Comparing edits to a minibinder against RimO

The target is the N-terminal MTTase domain of the ribosomal protein uS12 methylthiotransferase RimO from Salinispora arenicola.

Target sequence: RRVALLTLGCARNEVDSEELAARLHADGWQVTTDGEGAEVVVVNTCGFVEKAKQDSIQTLLAAAETGAKVVAAGCMAERYGRELADSLPEAQAVLSFDDYPDISDRLGAVLA

Starting minibinder, 64 residues: RSRREFLLRLRRLGRRELAGKDPEDVREYERRIDRLLRMVRRGFPVTGNDVMMTIVMILDILDQ

All structures and binding effects described here are computed predictions, not measurements.

The first candidate carries Asp60Phe, which trades an acid in the binder's third helix for an aromatic ring. The starting design cannot be placed reliably on the target, so Asp60 has no assignable partners. The candidate is predicted to bind more weakly. Its placement is also uncertain, leaving no contacts to explain the result, and the start remains the running best.

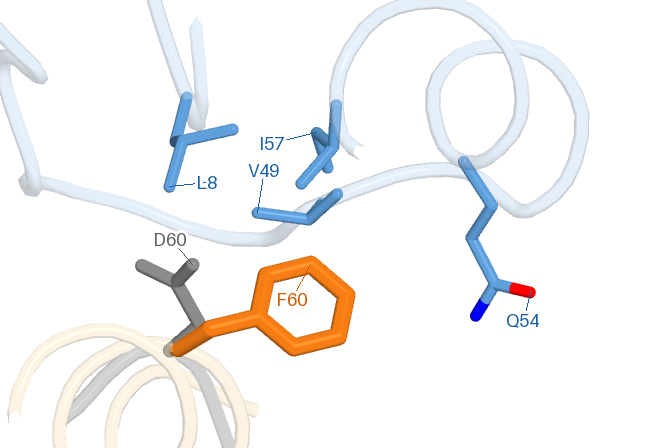
Asp60Phe near target Leu8, Val49, Gln54 and Ile57, with the old binder laid onto the new pose; the old side chain is gray, the new one orange and target residues blue. In every panel, a dashed line is a polar contact in that particular model; the description keeps to bonds found in a majority of the models.

Gly48Asn adds a small amide to the third helix, again at a position with no dependable contacts. This candidate is predicted to bind far more tightly and becomes the running best. The binder now has a well-defined pose, with Asn48 resting against target Leu61 and hydrogen bonding to target Glu65. These contacts probably help anchor it, and replacing a flexible glycine may also steady the helix.

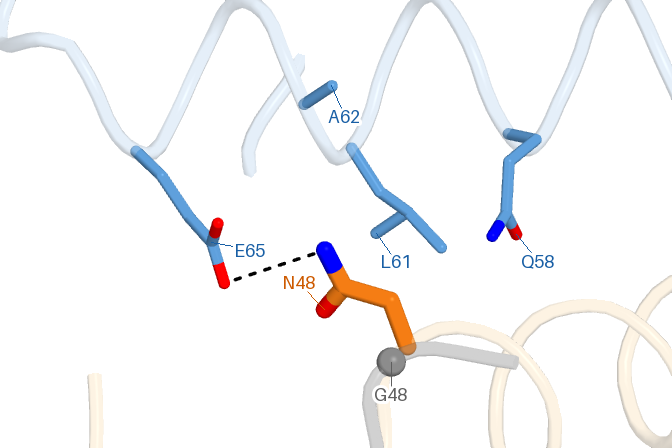
Gly48Asn with target Gln58, Leu61, Ala62 and Glu65.

With Asn48 carried forward, Asp60Thr removes a charge that forms a salt bridge with target Lys53 but also lies near the negative target Glu50. Predicted binding is weaker, so Asp60 stays. Thr60 hydrogen bonds to both target residues, which suggests that the salt bridge is worth more than these neutral bonds and the relief of repulsion together.

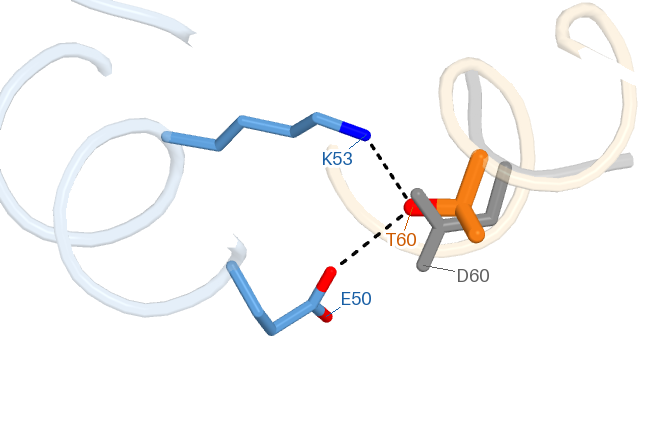
Asp60Thr with target Glu50 and Lys53.

Val56Asn puts a polar side chain where the third helix leans on target Gln54. The candidate is predicted to bind far more weakly than the running best and has no reliable pose. A likely reason is that an amide covered by the interface gives up its bonds to water, a cost valine does not pay.

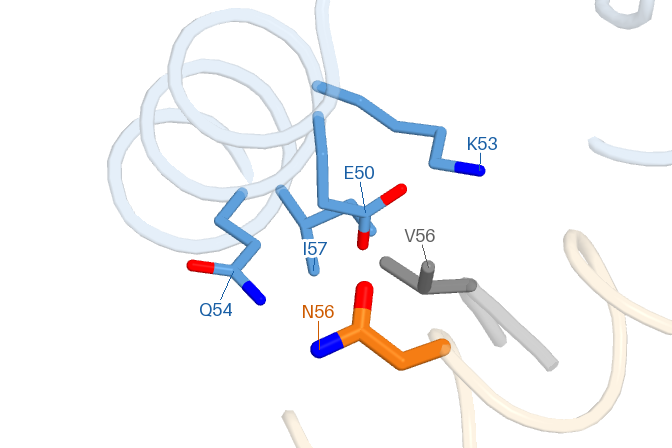
Val56Asn with target Glu50, Lys53, Gln54 and Ile57.

One helical turn away, Met52Tyr replaces a side chain that lies across target Gln54, Ile57 and Gln58. The prediction is for much weaker binding, and the binder's position becomes uncertain. Methionine can bend along the target helix, whereas a broad, rigid ring probably cannot fit the same space.

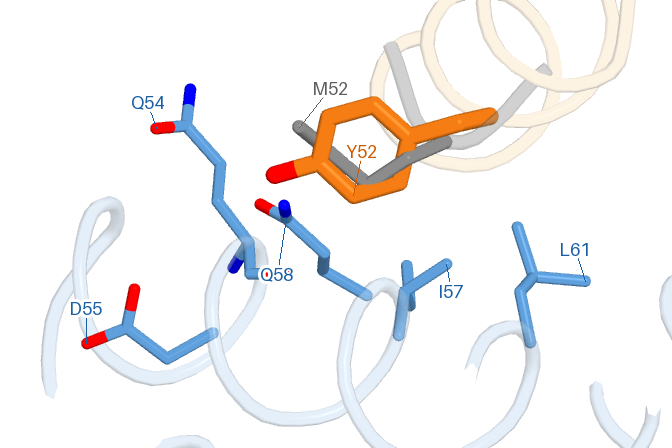
Met52Tyr with target Gln54, Asp55, Ile57, Gln58 and Leu61.

Asn49Thr alters a third-helix residue that only grazes target Gln58. This candidate is predicted to bind far more weakly, with no trustworthy placement. So faint a contact does not explain the loss, although threonine's branch next to the backbone might disturb the local helix.

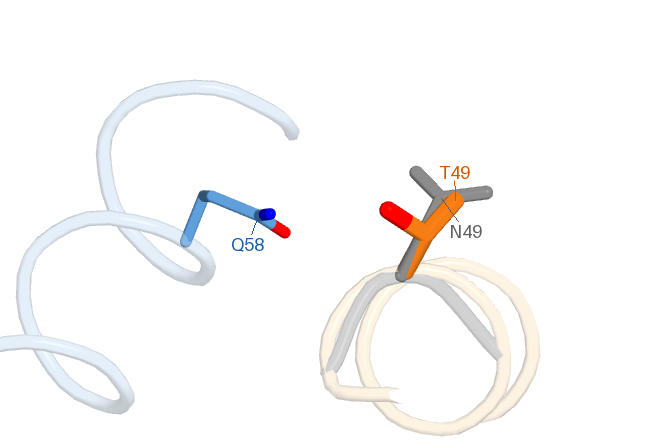
Asn49Thr with target Gln58.

Near the binder's C-terminus, Asp63Tyr replaces an acid that forms salt bridges with target Lys53 and Arg79, and both touches and hydrogen bonds to target Tyr80. Modelled binding weakens sharply, and no dependable pose remains. A bulky, neutral tyrosine presumably cannot stand in for a compact carboxylate shared by these positive side chains.

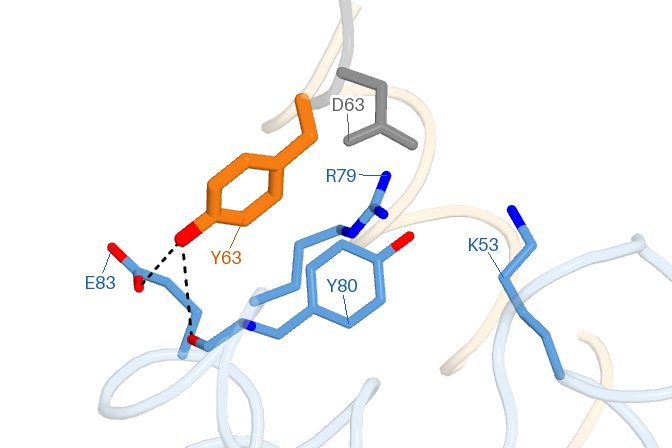
Asp63Tyr with target Lys53, Arg79, Tyr80 and Glu83.

Asn48Thr revisits the binder residue that meets target Leu61 and Glu65. The candidate is predicted to bind more weakly, so Asn48 is retained. Thr48 still lies against Leu61 but makes no hydrogen bond to Glu65. Its hydroxyl probably falls short of a partner that the longer asparagine can reach.

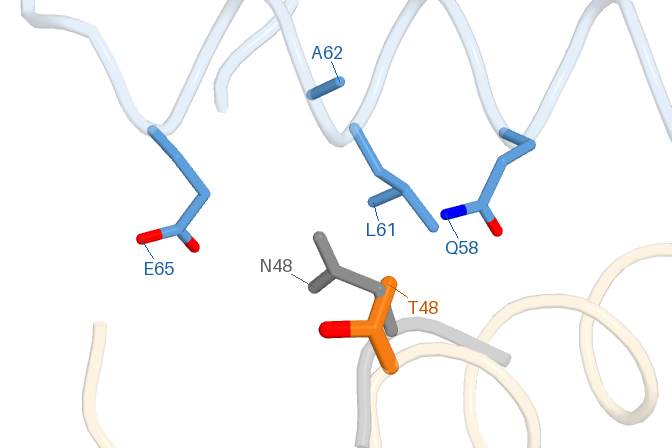
Asn48Thr with target Gln58, Leu61, Ala62 and Glu65.

Leu59Glu introduces a charge where the third helix contacts target Tyr80. Far weaker binding is predicted, and the binder can no longer be positioned with confidence. The surroundings are largely nonpolar, so the likely penalty is burying a carboxylate away from water.

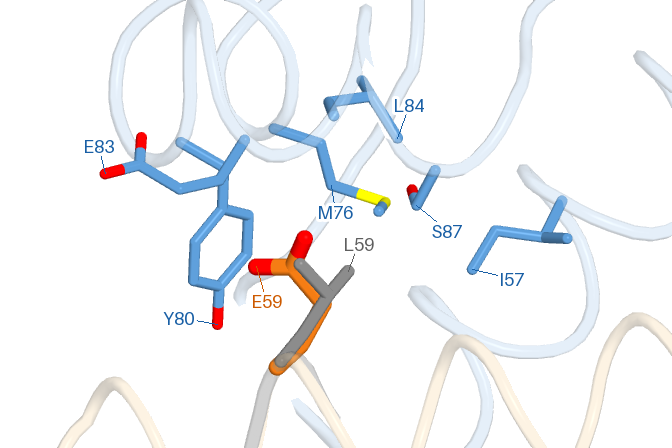
Leu59Glu, laid onto the earlier design's pose, with target Ile57, Met76, Tyr80, Glu83, Leu84 and Ser87.

In the binder's first helix, Leu10Phe enlarges a residue that sits against target Ser87. Predicted binding is about the same, and the edit is not kept. Phe10 preserves that contact, while binder Phe6 loses its own contact with Ser87 and binder Glu17 comes near the like-charged target Asp86. The position seems to accept a ring without profiting from it.

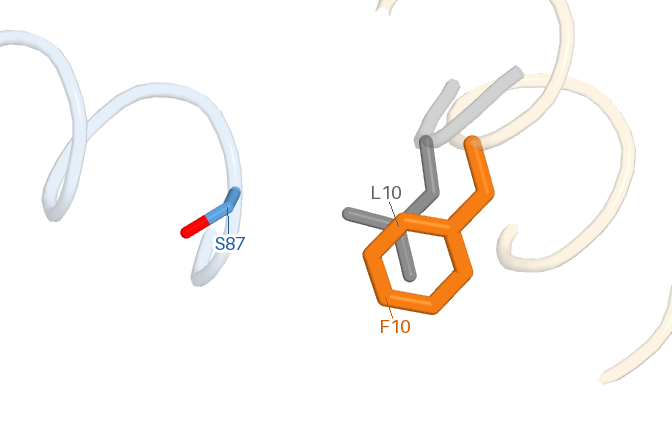
Leu10Phe with target Ser87.

Val51Trp places a large aromatic group where the third helix meets target Leu61. The candidate is predicted to bind more weakly. Trp51 only brushes Leu61, and although binder Ile55 gains contact with target Leu88, binder Arg9 loses contact with target Pro89. The added bulk may shift the binder instead of improving its fit.

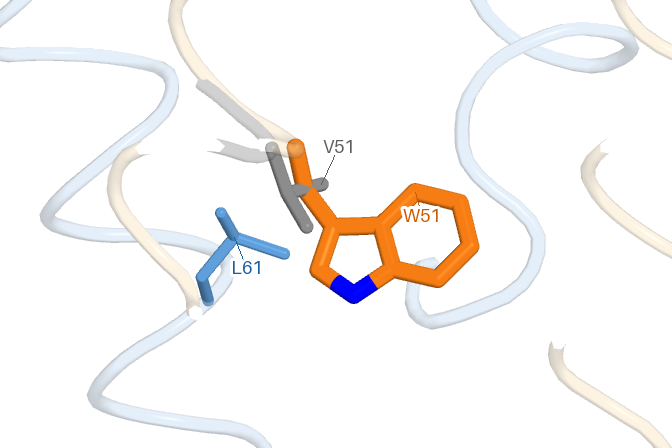
Val51Trp with target Leu61.

Glu17Asp shortens a first-helix acid that lies close to another acid, target Glu83. The prediction is essentially unchanged, so Glu17 stays. Asp17 makes only marginal contact with Glu83, and binder Phe6 loses contact with target Ser87. Any relief of repulsion may be small, or offset by that loss.

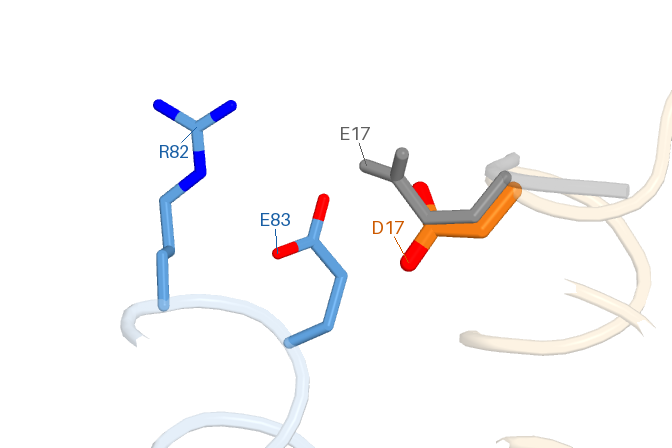
Glu17Asp with target Arg82 and Glu83.

Leu59Met exchanges the binder's leucine beside target Tyr80 for a longer, more flexible nonpolar chain. Binding is predicted to be weaker, and Leu59 remains. Met59 reaches target Lys53 and Met76 as well as Tyr80, and binder Ile55 now meets target Leu88. These added contacts do not explain the decline; leucine may simply fit better or cost less to hold still.

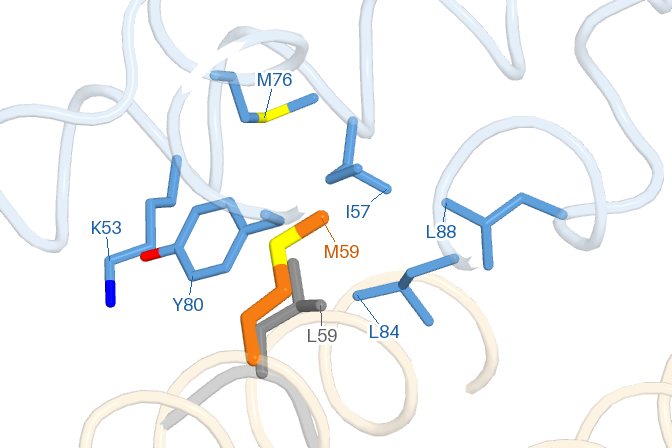
Leu59Met with target Lys53, Ile57, Met76, Tyr80, Leu84 and Leu88.

Val51Met replaces the binder's valine against target Leu61 with an unbranched side chain. This candidate is predicted to bind more tightly and becomes the running best, carrying Asn48 and Met51. Met51 touches Leu61 only lightly, as tryptophan does, so direct contact does not account for the gain. Methionine favors a helix more than valine does and is slimmer than tryptophan, which could explain both results.

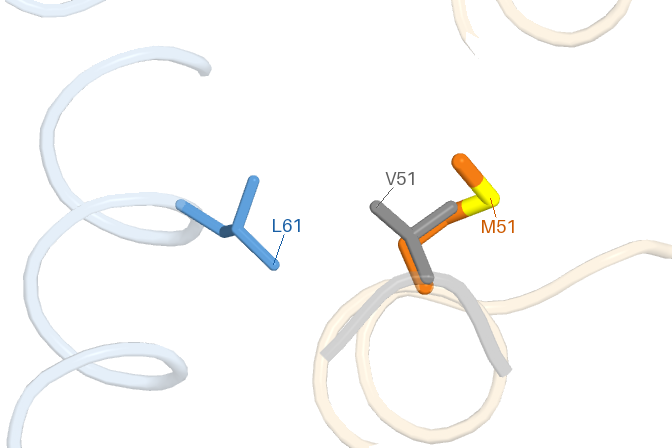
Val51Met with target Leu61.

Arg3His changes a first-helix residue in glancing contact with target Glu65. Compared with the new running best, the candidate is predicted to bind more weakly. His3 has no persistent target partner, and binder Phe6 loses contact with target Glu90 while binder Ile55 gains one with target Leu61. Arginine's length and positive charge may provide a useful attraction to Glu65 even without a salt bridge.

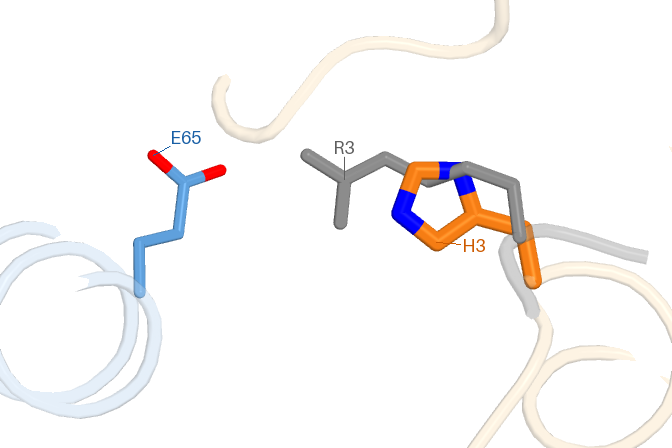
Arg3His with target Glu65.

Phe6Arg replaces a first-helix ring that contacts target Leu61 and the target loop residues Leu88, Pro89 and Glu90. Tighter binding is predicted, and the edit joins the running best. Arg6 stays against Pro89 and Glu90, adds a salt bridge with Glu90 and hydrogen bonds to the backbone of target Ser87. Its hydrocarbon stem probably preserves some of the ring's packing while its charged tip satisfies polar groups that phenylalanine cannot.

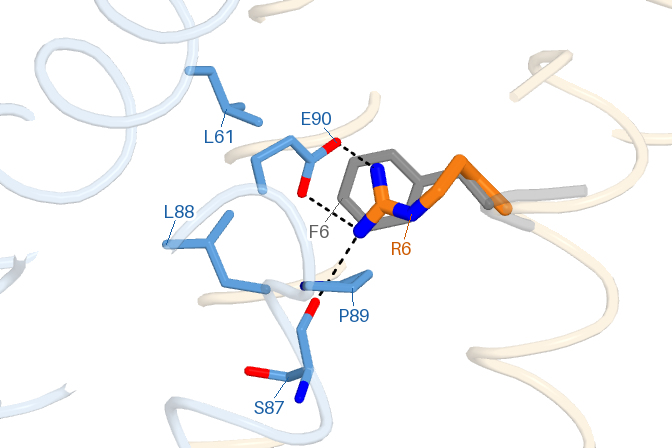
Phe6Arg with target Leu61, Ser87, Leu88, Pro89 and Glu90.

Met52Leu puts a branched nonpolar residue at the binder position spanning target Gln54, Ile57 and Gln58. The candidate is predicted to bind far more weakly and lacks a credible pose, so Met52 stays. Taken with the tyrosine result, this suggests that hydrophobicity is not enough and that the site depends on methionine's slender, flexible shape.

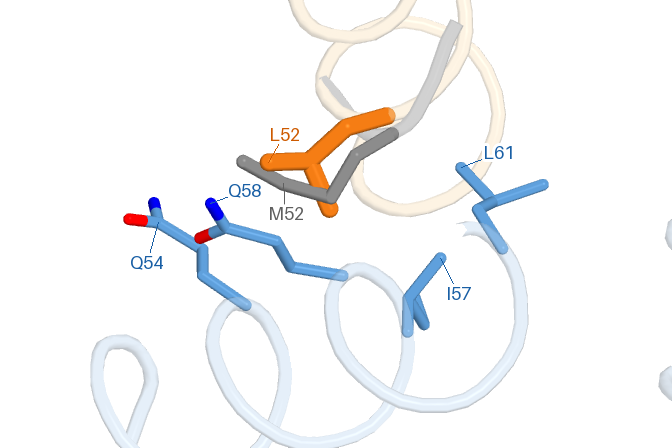
Met52Leu with target Gln54, Ile57, Gln58 and Leu61.

Ile58Phe enlarges a third-helix residue that scarcely reaches target Ser87. It is predicted to bind more tightly, making this candidate the running best. Phe58 settles against Ser87, probably filling space that isoleucine leaves open.

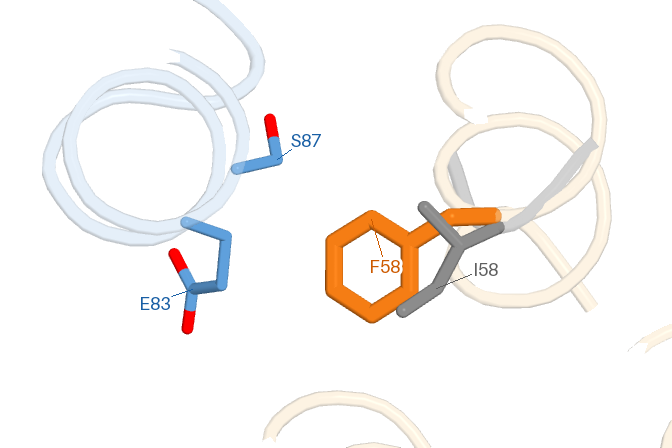
Ile58Phe with target Glu83 and Ser87.

The best design overall is Phe6Arg/Gly48Asn/Val51Met/Ile58Phe. It is predicted to bind far more tightly than the start, with a confidently modelled interface.

Final sequence: RSRRERLLRLRRLGRRELAGKDPEDVREYERRIDRLLRMVRRGFPVTNNDMMMTIVMFLDILDQ

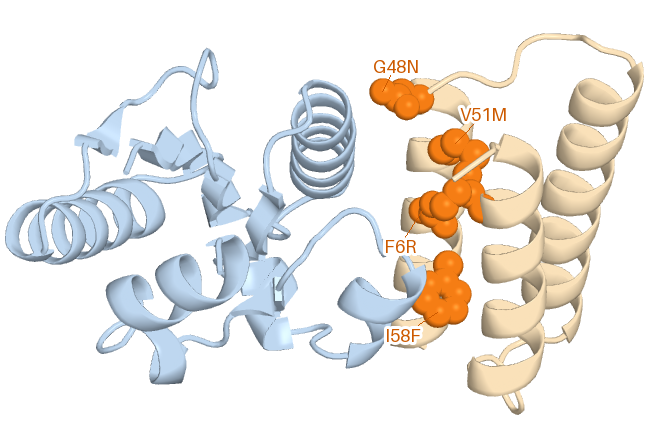
The whole final complex, with the target pale blue, the binder pale orange and the side chains that differ from the start shown as orange spheres.

The predictions favor a binder whose third helix presents a closely fitted nonpolar face. Binder Met52, Met53, Ile55 and Val56 together cover target Gln54, Ile57 and Gln58, while binder Phe58, Leu59 and Leu62 meet target Ser87, Tyr80 and Glu83, respectively. Methionine is preferred at binder position 51 despite little direct contact. Polar anchors flank this face: binder Asn48 bonds to target Glu65 at one end, and at the other binder Asp60 and Asp63 pair with target Lys53, with Asp63 also engaging target Arg79 and Tyr80.

On the first helix, the predictions favor long, positive side chains facing the target's acids and backbone oxygens. Binder Arg6 engages target Ser87 and Glu90, binder Arg9 and Arg16 engage target Asp86, and binder Arg3 lies near target Glu65. Binder Leu10 and Leu13 add packing at target Ser87, and the conservative edits at positions 10 and 17 make little difference.

The predictions disfavor removing the binder's acids at 60 and 63, placing polar or charged groups at 56 and 59, and replacing Met52 with a branched or aromatic residue. They also argue against threonine at 48 or 49, tryptophan at 51, histidine at 3 and methionine at 59, the last a reminder that touching more of the target need not mean tighter predicted binding.